A binder at this site on bacterial fluoroacetyl-CoA thioesterase had to cover a chemically mixed surface: strands that placed charged side chains beside aromatic rings and small nonpolar groups, bordered by helix and loops. The structures and binding effects described here were all computed, and none was measured.

Target sequence: MSVTVGSKGRAACVVNDQNTAAAVGSGLLPVFATPQMIALMENAAVDATQASLEEGQGTVGTRLDVSHDAATPVGMQVWAEAEVTAVDGRKLTFAVTAYDETGPIGKGTHERFIIQNDKFLAKAQGKKKGN

Starting antibody Fv, numbered sequentially along each chain: VH: EVKLLESGGGLVQPGGSQKLSCAASGFTFSDYYMSWVRQAPGKGLEWIGEINKDGSWTNYTPSLKDKFIISRDNAKNTLYLQMSKVRSEDTALYYCARGKARTMDYWGQGTTLTVSS VL: DIVMTQAAFSNPVTLGTSASISCRSSKSVQNNNGDNYLYWYLQKPGQSPQLLIYQASYRASGVPDRFSSSGSGTDFTLRISRVEAEDVGVYYCAQFMRMLYTFGGGTKLEIK

Backbone model:
């Protein structure tokens, strides 16, 4: 199986006391945190592609260029959509958009790289042994 | 008041085509994803697929992908289900439903399609 | 594919007592952030389905607080306290992982 241009994914959550800017330290107000919107966009990109990968593969994020254009209060649902716009070997490019119950709240582009999960993790963990 | 009204059901011969409609009122239709769900007599619910707000993409249950085409006309507040090469197992009550954030928060009353020779 | 399993019937209940309805998925419906893509719907006799619970634990608008849901990953329970006559119907769990909705077979709640 292989990832194709046009593949789509989605992710959703509810804004709560743990994912606000105040709670995660990205700002002072109890509104949906920009880093958490980005995490939701990444989750949507994983959702768009994971079923098309071989067993033992995954993707890791390498770049984000997004805007967070509207605030969302605690208690509202938020969700993100991702669509694959380019496939270049192991590099995947996505269009990502986030919404709350009233409309769009952010958008942009995202890049991920196909990896072998065990090899990638072992390489990262190997940094601790090399000290 | 939110309303969804399906129509276009009835009796169809095997191998035929049929187009179902879902008329929406009482909310801003273009703000919602729309789904089709069917229920065969005496059976549970089966999700057919969905369409996004502007109709730029659709998503289907894989086994049904080649049989059904979901479309929408936001100027007419209408959702459509085009069916081709219908078979007896397509006999069901067909619901439309609106959605946000992966929910189907309001469902129509359904329209019955009966496939028989 | 994720298969959602429900018993076809709950034990018949006396009005005013509690009922529990179970749902099991063949694979986790929890994402990496801990969100459970698990939904509960009620189809009352002769009616279309209505949303009760979204994302495993949130009540939809207008749903009484005697409806609650618990569980995560693969095992979920819908609980109805103080069952009323209007609660009769078929309860469906549904999941949405990997861009695919699948429903359980439904559990019929019966009143003694």
């Amino acid at each position: 199986m292989s990832v194709t241009v046009g593949s789509k994914g989605r992710a959703a959550c509810v804004v709560n006391d743990q994912n606000t800017a105040a709670a995660v330290g990205s700002g002072l107000l109890p509104v949906f945190a920009t880093p958490q919107m980005i995490a939701l966009m990444e989750n949507a990109a994983v959702d768009a592609t994971q079923a098309s990968l071989e067993e033992g593969q995954g993707t890791v994020g390498t770049r984000l260029d997004v805007s967070h254009d509207a605030a969302t209060p605690v208690g509202m649902q938020v969700w993100a959509e991702a669509e694959v716009t380019a496939v270049d070997g192991r590099k995947l490019t996505f269009a990502v958009t986030a919404y709350d119950e009233t409309g769009p709240i952010g958008k942009g582009t995202h890049e991920r790289f196909i990896i072998q999960n065990d090899k990638f993790l072992a390489k990262a963990q190997g940094k601790k042994k090399g000290n | 008041e939110v309303k969804l009204l399906e129509s276009g059901g009835g009796l169809v011969q095997p191998g035929g085509s049929q187009k179902l409609s879902c008329a929406a009122s009482g909310f801003t239709f273009s703000d919602y994803y729309m789904s089709w769900v069917r229920q065969a007599p005496g059976k549970g619910l089966e999700w057919i697929g969905e369409i996004n707000k502007d109709g730029s993409w659709t998503n289907y249950t894989p086994s049904l992908k080649d049989k059904f085409i979901i479309s929408r006309d936001n100027a007419k507040n209408t959702l459509y289900l085009q069916m081709s090469k219908v078979r007896s197992e397509d006999t069901a009550l067909y619901y439309c439903a609106r959605g946000k954030a992966r929910t189907m928060d309001y469902w129509g009353q359904g329209t019955t399609l009966t496939v028989s020779s | 594919d994720i298969v959602m399993t429900q018993a076809a019937f709950s034990n018949p209940v006396t009005l005013g007592t509690s009922a529990s309805i179970s749902c099991r998925s063949s694979k986790s419906v929890q994402n990496n952030n801990g969100d459970n893509y698990l939904y509960w719907y009620l189809q009352k006799p002769g009616q279309s389905p209505q949303l009760l619970i979204y994302q495993a634990s949130y009540r939809a608008s207008g749903v009484p607080d005697r409806f609650s849901s618990s569980g995560s990953g693969t095992d979920f329970t819908l609980r109805i306290s103080r069952v009323e006559a209007e609660d009769v119907g078929v309860y469906y769990c549904a999941q949405f992982m990997r861009m695919l909705y699948t429903f359980g077979g439904g559990t019929k709640l019966e009143i003694k």

Each step modified the template, meaning the best design up to that point.

Step 1 changed heavy-chain Trp57, which rested against target Lys8, to Asp. Predicted binding was essentially unchanged, and the starting design remained the template. Asp still touched Lys8, suggesting that this contact did not require a large ring and gained little from an opposite charge.

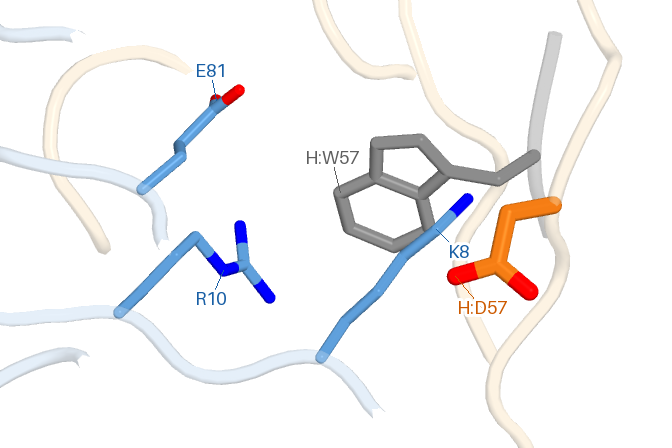
Heavy-chain Trp57 to Asp, with the old side chain gray, the new one orange, and target Lys8, Arg10 and Glu81 blue. Each close-up shows one of several predicted models, with close polar atoms joined by dashes; some don't hold up in repeat predictions, and the text doesn't count them.

Step 2 combined light-chain Asn33 to Met and Arg98 to Asn. Asn33 had grazed target Asn43, while the backbone of Arg98 had hydrogen-bonded to target Asp47. The pair was predicted to bind more tightly and was kept. Met33 lay against the target helix at Ala39, Leu40 and Asn43, whereas Asn98 only brushed Asp47. Added nonpolar packing was a plausible cause, although neither substitution was tested alone.

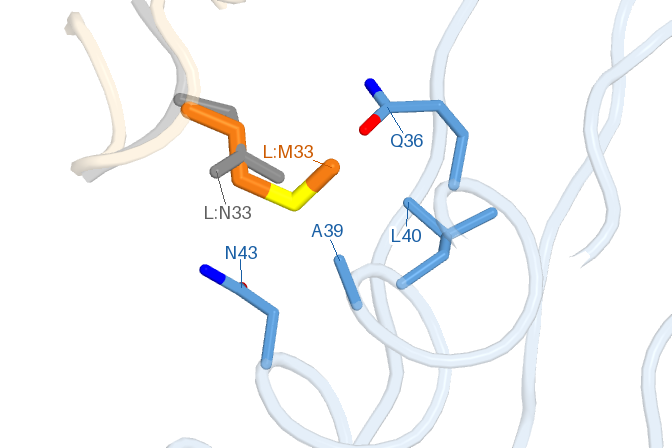
Light-chain Asn33 to Met beside target Gln36, Ala39, Leu40 and Asn43.

Step 3 changed light-chain Tyr54 to Gln and Tyr58 to Ile, replacing rings that touched target Gln77 and Val14, respectively. The variant scored far below the template and was dropped. It could not be placed reliably on the target, so lost aromatic packing was only a possible explanation.

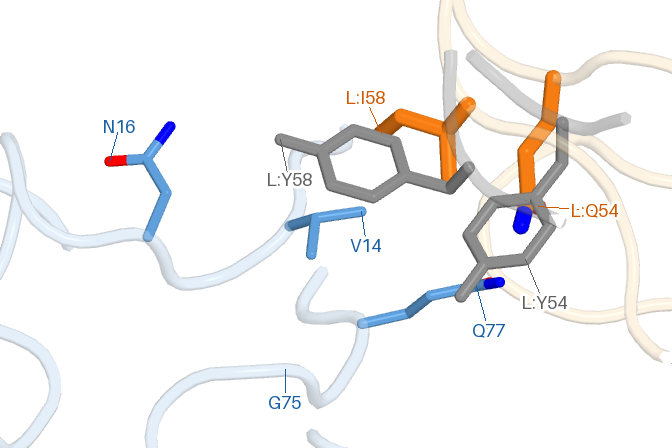
Light-chain Tyr54 to Gln and Tyr58 to Ile, with target Val14 and Gln77.

In step 4, heavy-chain Lys53, in marginal contact with target Glu81 and Tyr99, became Met. The predicted effect was positive, and Met53 joined the template. It settled against Tyr99, while heavy-chain Tyr33 gained packing and a hydrogen bond with target Trp79. An uncharged, flexible side chain probably suited this aromatic patch better than lysine had.

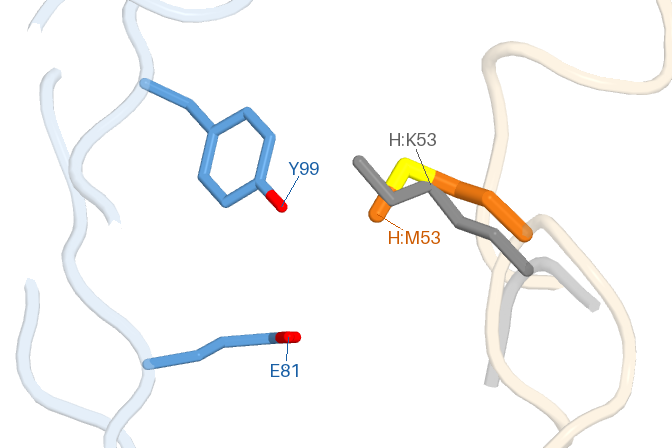
Heavy-chain Lys53 to Met near target Glu81 and Tyr99.

Step 5 joined heavy-chain Ala101 to Arg and Arg102 to Tyr with light-chain Tyr54 to Leu. On the target, Ala101 had touched Gln77 and Trp79, Arg102 had lain against the like-charged Arg10, and Tyr54 had covered Val14 and Gln77. Predicted binding was much weaker, so the template stood. No dependable arrangement emerged; arginine may have crowded the space that alanine filled, but its effect was not isolated.

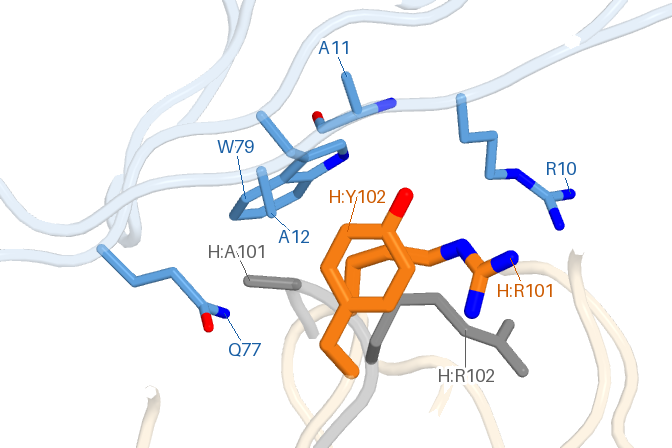
Heavy-chain Ala101 to Arg and Arg102 to Tyr, with target Arg10, Gln77 and Trp79.

Step 6 made three heavy-chain substitutions: Asp31 to Lys, Lys100 to Leu and Thr103 to Ile. Asp31 had lacked a steady contact, Lys100 had touched target Trp79 and hydrogen-bonded to the backbone of target Glu101, and Thr103 had skimmed target Gln77. This design scored above the template and replaced it. Leu100 packed against Trp79 and Glu101 without the hydrogen bond, while Lys31 and Ile103 only grazed target Thr102 and Gln77, respectively. Leucine may have covered the tryptophan without the cost of burying a charge, though the credit belonged to the set.

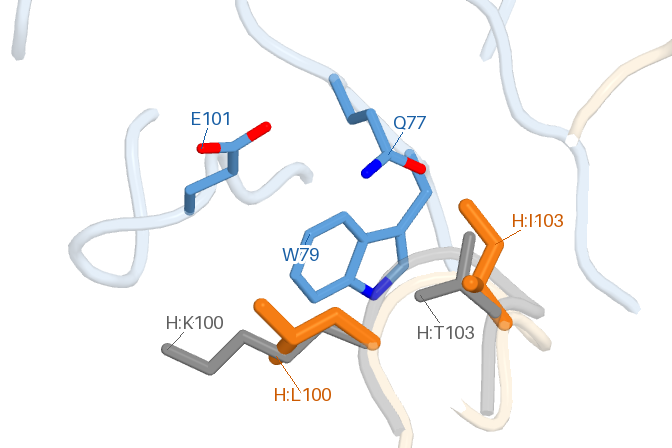
Heavy-chain Lys100 to Leu and Thr103 to Ile, with target Gln77, Trp79 and Glu101.

Step 7 changed heavy-chain Leu100 to Tyr and Ile103 to Ser, along with light-chain Gln55 to Tyr. Leu100 had met target Trp79 and Glu101, Ile103 had brushed target Gln77, and Gln55 had touched target Cys13. The predicted effect was negative, and none was retained. Tyr100 additionally reached Gln77, Ser103 stayed marginal, and Tyr55 spread across target Ala12 through Val14 and hydrogen-bonded to Gln77. However, heavy-chain Tyr33 lost its packing against target Glu81, so the added bulk may have disturbed the existing fit.

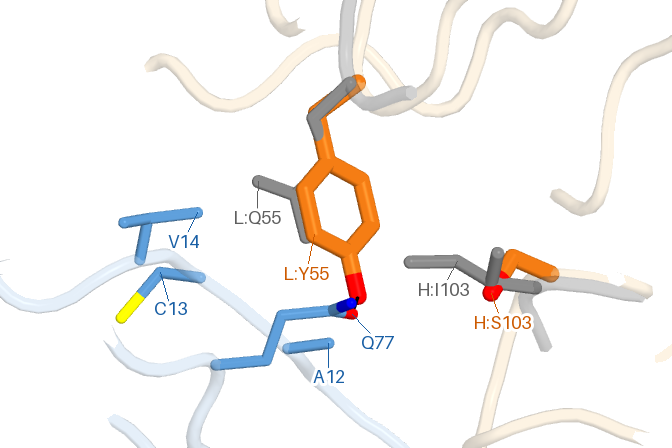
Light-chain Gln55 to Tyr and heavy-chain Ile103 to Ser, with target Ala12, Cys13, Val14 and Gln77.

Step 8 changed only light-chain Gln55, the neighbor of target Cys13, to Arg. The variant was predicted to bind much more weakly and was set aside. Arg55 touched target Ala12 and hydrogen-bonded to target Gln77, but heavy-chain Tyr33 lost its hydrogen bond to target Trp79. Heavy-chain Trp57 and light-chain Met33 also lost packing against target Glu81 and Asn43, respectively. As with tyrosine, a larger residue here seemed to gain local contacts at the expense of others.

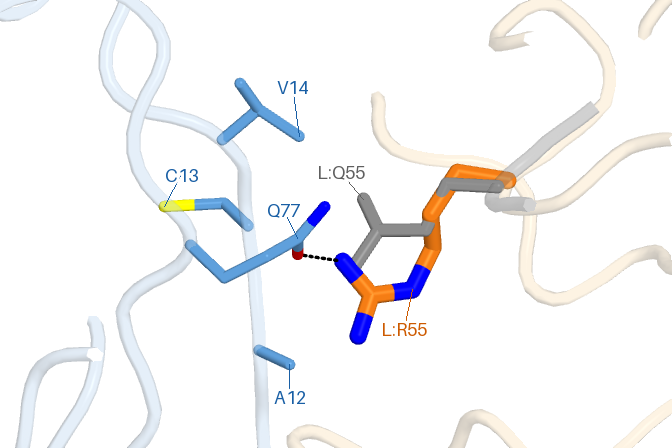
Light-chain Gln55 to Arg beside target Ala12, Cys13, Val14 and Gln77.

Step 9 paired heavy-chain Trp57 to Gln with heavy-chain Ile103 to Tyr. Trp57 had contacted target Lys8 and Glu81, and Ile103 had scarcely reached target Gln77. Predicted binding was weaker, leaving the template in place. Gln57 kept only Lys8, Tyr103 hydrogen-bonded to Gln77, and further hydrogen bonds appeared elsewhere. With so much gained, the contacts did not clearly explain the decline.

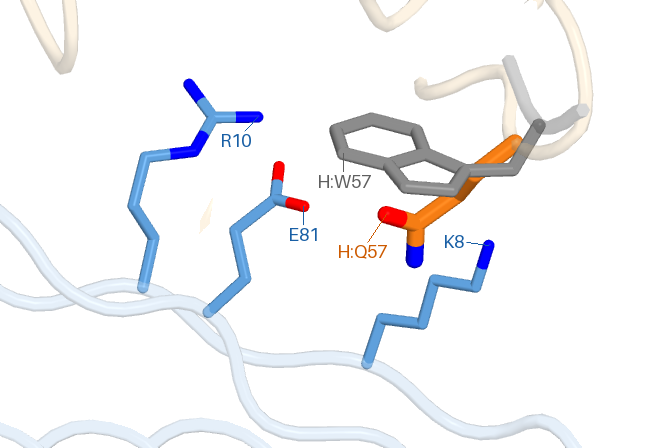
Heavy-chain Trp57 to Gln near target Lys8, Arg10 and Glu81.

Step 10 combined heavy-chain Ile103 to Tyr with light-chain Tyr37 to His and Asn98 to Val. Tyr37 had touched target Ala12 and hydrogen-bonded to its backbone; Ile103 and Asn98 had brushed target Gln77 and Asp47, respectively. The combination scored below the template and was discarded. Tyr103 hydrogen-bonded to Gln77, as did the Val98 backbone to Asp47, but His37 touched Ala12 without a bond. Histidine may have been too short, although Tyr103, present in step 9 too, was also suspect.

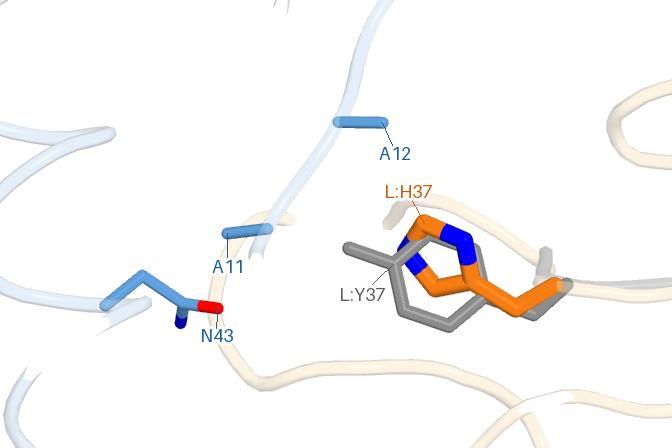
Light-chain Tyr37 to His with target Ala11, Ala12 and Asn43.

Step 11 changed heavy-chain Trp57 to Phe and light-chain Met33 to Leu. Trp57 had spanned target Lys8 and Glu81, and Met33 had covered target Ala39, Leu40 and Asn43. The predicted effect was strongly negative, and the template was kept. Phe57 retained only Lys8, and Leu33 only Asn43. Since position 57 had tolerated Asp in an earlier background, the likelier cause was that branched leucine lacked methionine's reach along the helix.

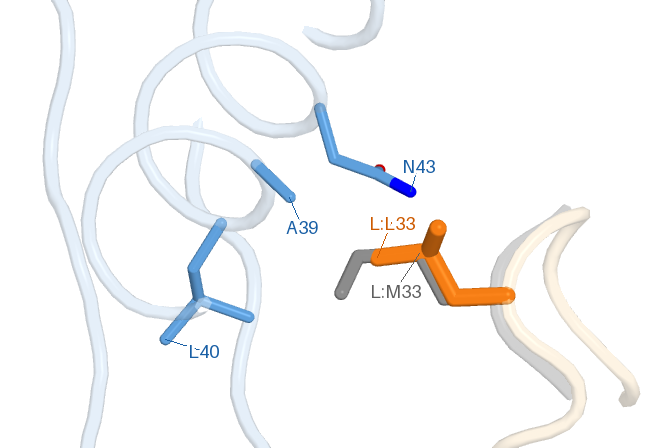
Light-chain Met33 to Leu beside target Ala39, Leu40 and Asn43.

Step 12 introduced heavy-chain Tyr33 to His and Glu50 to Tyr, plus light-chain Met99 to Asp. All three original residues had contacted target Arg10, Glu50 through a salt bridge. Tyr33 had also hydrogen-bonded to target Trp79 and Glu81, and Met99 had touched target Gly9. Predicted binding was far weaker, and nothing was carried forward. The modelled complex was too uncertain to interpret, but dismantling the network around Arg10 was a plausible cause.

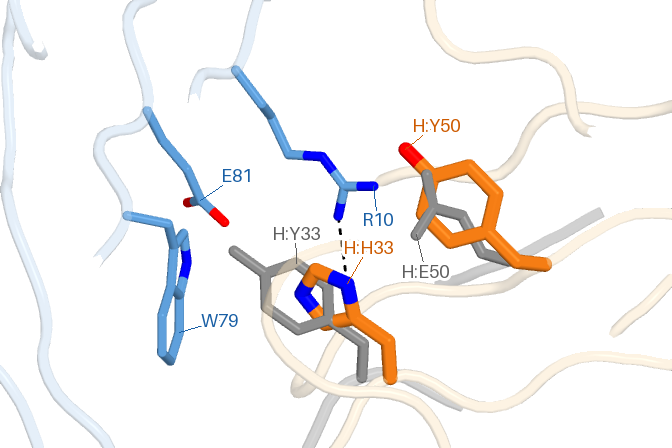
Heavy-chain Tyr33 to His and Glu50 to Tyr, with target Arg10, Trp79 and Glu81.

Step 13 changed light-chain Tyr54 to Trp and Tyr58 to Pro, where the tyrosines had rested on target Gln77 and Val14, respectively. The pair was predicted to bind more weakly and was not adopted. Trp54 covered both target residues, but Pro58 hardly reached Val14. Proline may have cost both ring packing and loop flexibility, though tryptophan could have contributed.

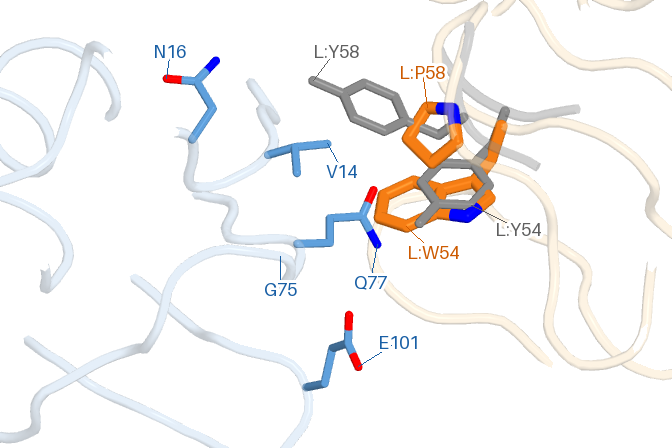
Light-chain Tyr54 to Trp and Tyr58 to Pro, with target Val14 and Gln77.

In step 14, heavy-chain Arg102, which lay against target Arg10, became Thr. Predicted binding was stronger, making this the new template. The threonine packed against target Ala12. Light-chain Gln55 traded its contact with target Cys13 for a hydrogen bond to the Ala12 backbone, and the backbone of light-chain Asn98 bonded to target Asp47. Removing a bulky positive side chain beside Arg10 probably eased repulsion and allowed a closer fit.

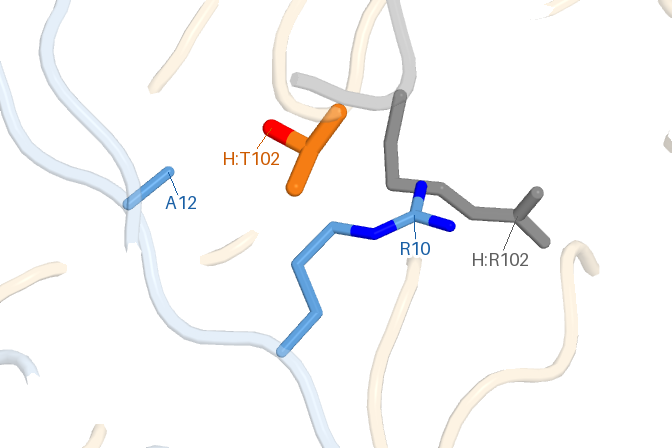
Heavy-chain Arg102 to Thr near target Arg10 and Ala12.

Step 15 tested light-chain Tyr54 to Leu alone, at a framework position touching target Val14 and Gln77. It scored about level with the template, which kept Tyr54. Leucine held only Gln77, and heavy-chain Ala101 lost its own contact there. The ring therefore seemed dispensable, pointing toward the heavy-chain substitutions as the trouble in step 5.

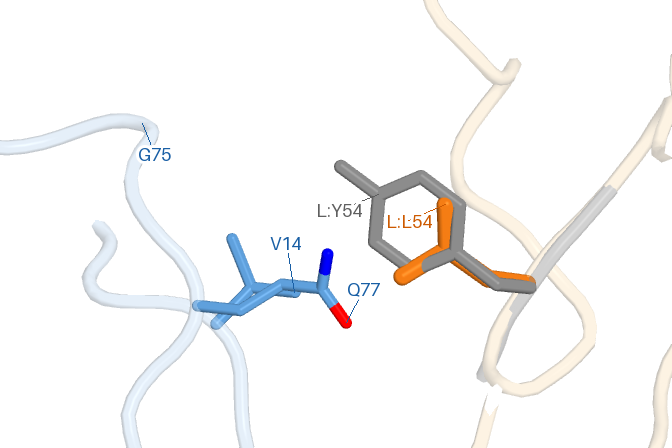
Light-chain Tyr54 to Leu beside target Val14, Gly75 and Gln77.

Step 16 combined heavy-chain Thr102 to Gly with light-chain Tyr37 to His and Tyr54 to Ile. The threonine had touched target Ala12, Tyr37 had met target Ala11 and bonded to the Ala12 backbone, and Tyr54 had covered target Val14 and Gln77. The design scored far below the template and was rejected. Gly102 and Ile54 merely grazed Gln77 and Val14, respectively, and His37 again touched Ala12 without bonding. Heavy-chain Ala101 switched its backbone hydrogen bond from target Arg10 to Gln77. Shrinking three side chains together probably left the strands poorly supported.

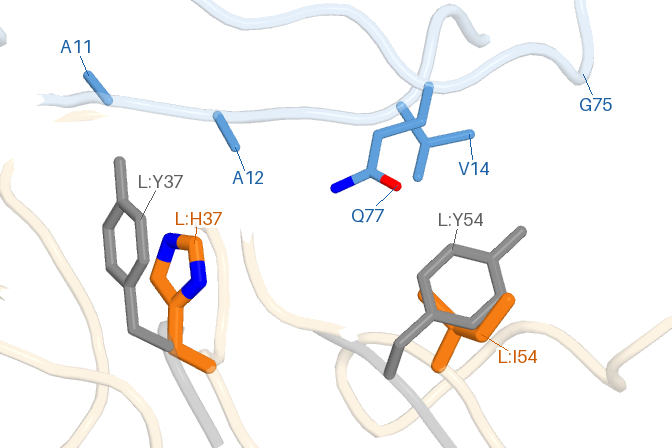
Light-chain Tyr37 to His and Tyr54 to Ile, with target Ala11, Ala12, Val14 and Gln77.

The best design overall came from step 14. It carried heavy-chain Lys31, Met53, Leu100, Thr102 and Ile103 with light-chain Met33 and Asn98. Its interface was modelled confidently, and it was predicted to bind far more tightly than the start.

Final sequence: VH: EVKLLESGGGLVQPGGSQKLSCAASGFTFSKYYMSWVRQAPGKGLEWIGEINMDGSWTNYTPSLKDKFIISRDNAKNTLYLQMSKVRSEDTALYYCARGLATIMDYWGQGTTLTVSS VL: DIVMTQAAFSNPVTLGTSASISCRSSKSVQNNMGDNYLYWYLQKPGQSPQLLIYQASYRASGVPDRFSSSGSGTDFTLRISRVEAEDVGVYYCAQFMNMLYTFGGGTKLEIK

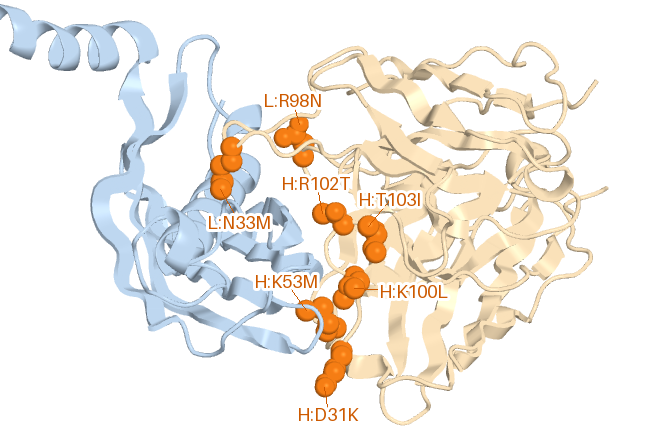
The final complex, with the target pale blue, the binder pale orange and the side chains that differ from the start as orange spheres.

The predictions favored keeping target Arg10 surrounded by an acid at heavy-chain Glu50 and by packing from light-chain Phe96 and Met99 and heavy-chain Tyr33, which also hydrogen-bonded to target Trp79 and Glu81. Nearby, they favored small, neutral heavy-chain Ala101 and Thr102. Nonpolar side chains suited the surrounding patches: heavy-chain Met53 on target Tyr99, heavy-chain Leu100 on target Trp79, light-chain Met33 on the helix, and the ring of light-chain Tyr58 on target Val14. The backbone of target Ala12 was best served by hydrogen bonds from light-chain Tyr37 and Gln55.

Heavy-chain position 57 tolerated Asp, and light-chain position 54 tolerated Leu. The clearest things to avoid were arginine at heavy-chain 102 or light-chain 55; combined substitutions also argued against shortening light-chain 33 or 37 and against tyrosine at heavy-chain 103. New hydrogen bonds to target Gln77 repeatedly accompanied weaker predicted binding, so preserving the fit across both chains appeared to matter more than adding a local contact.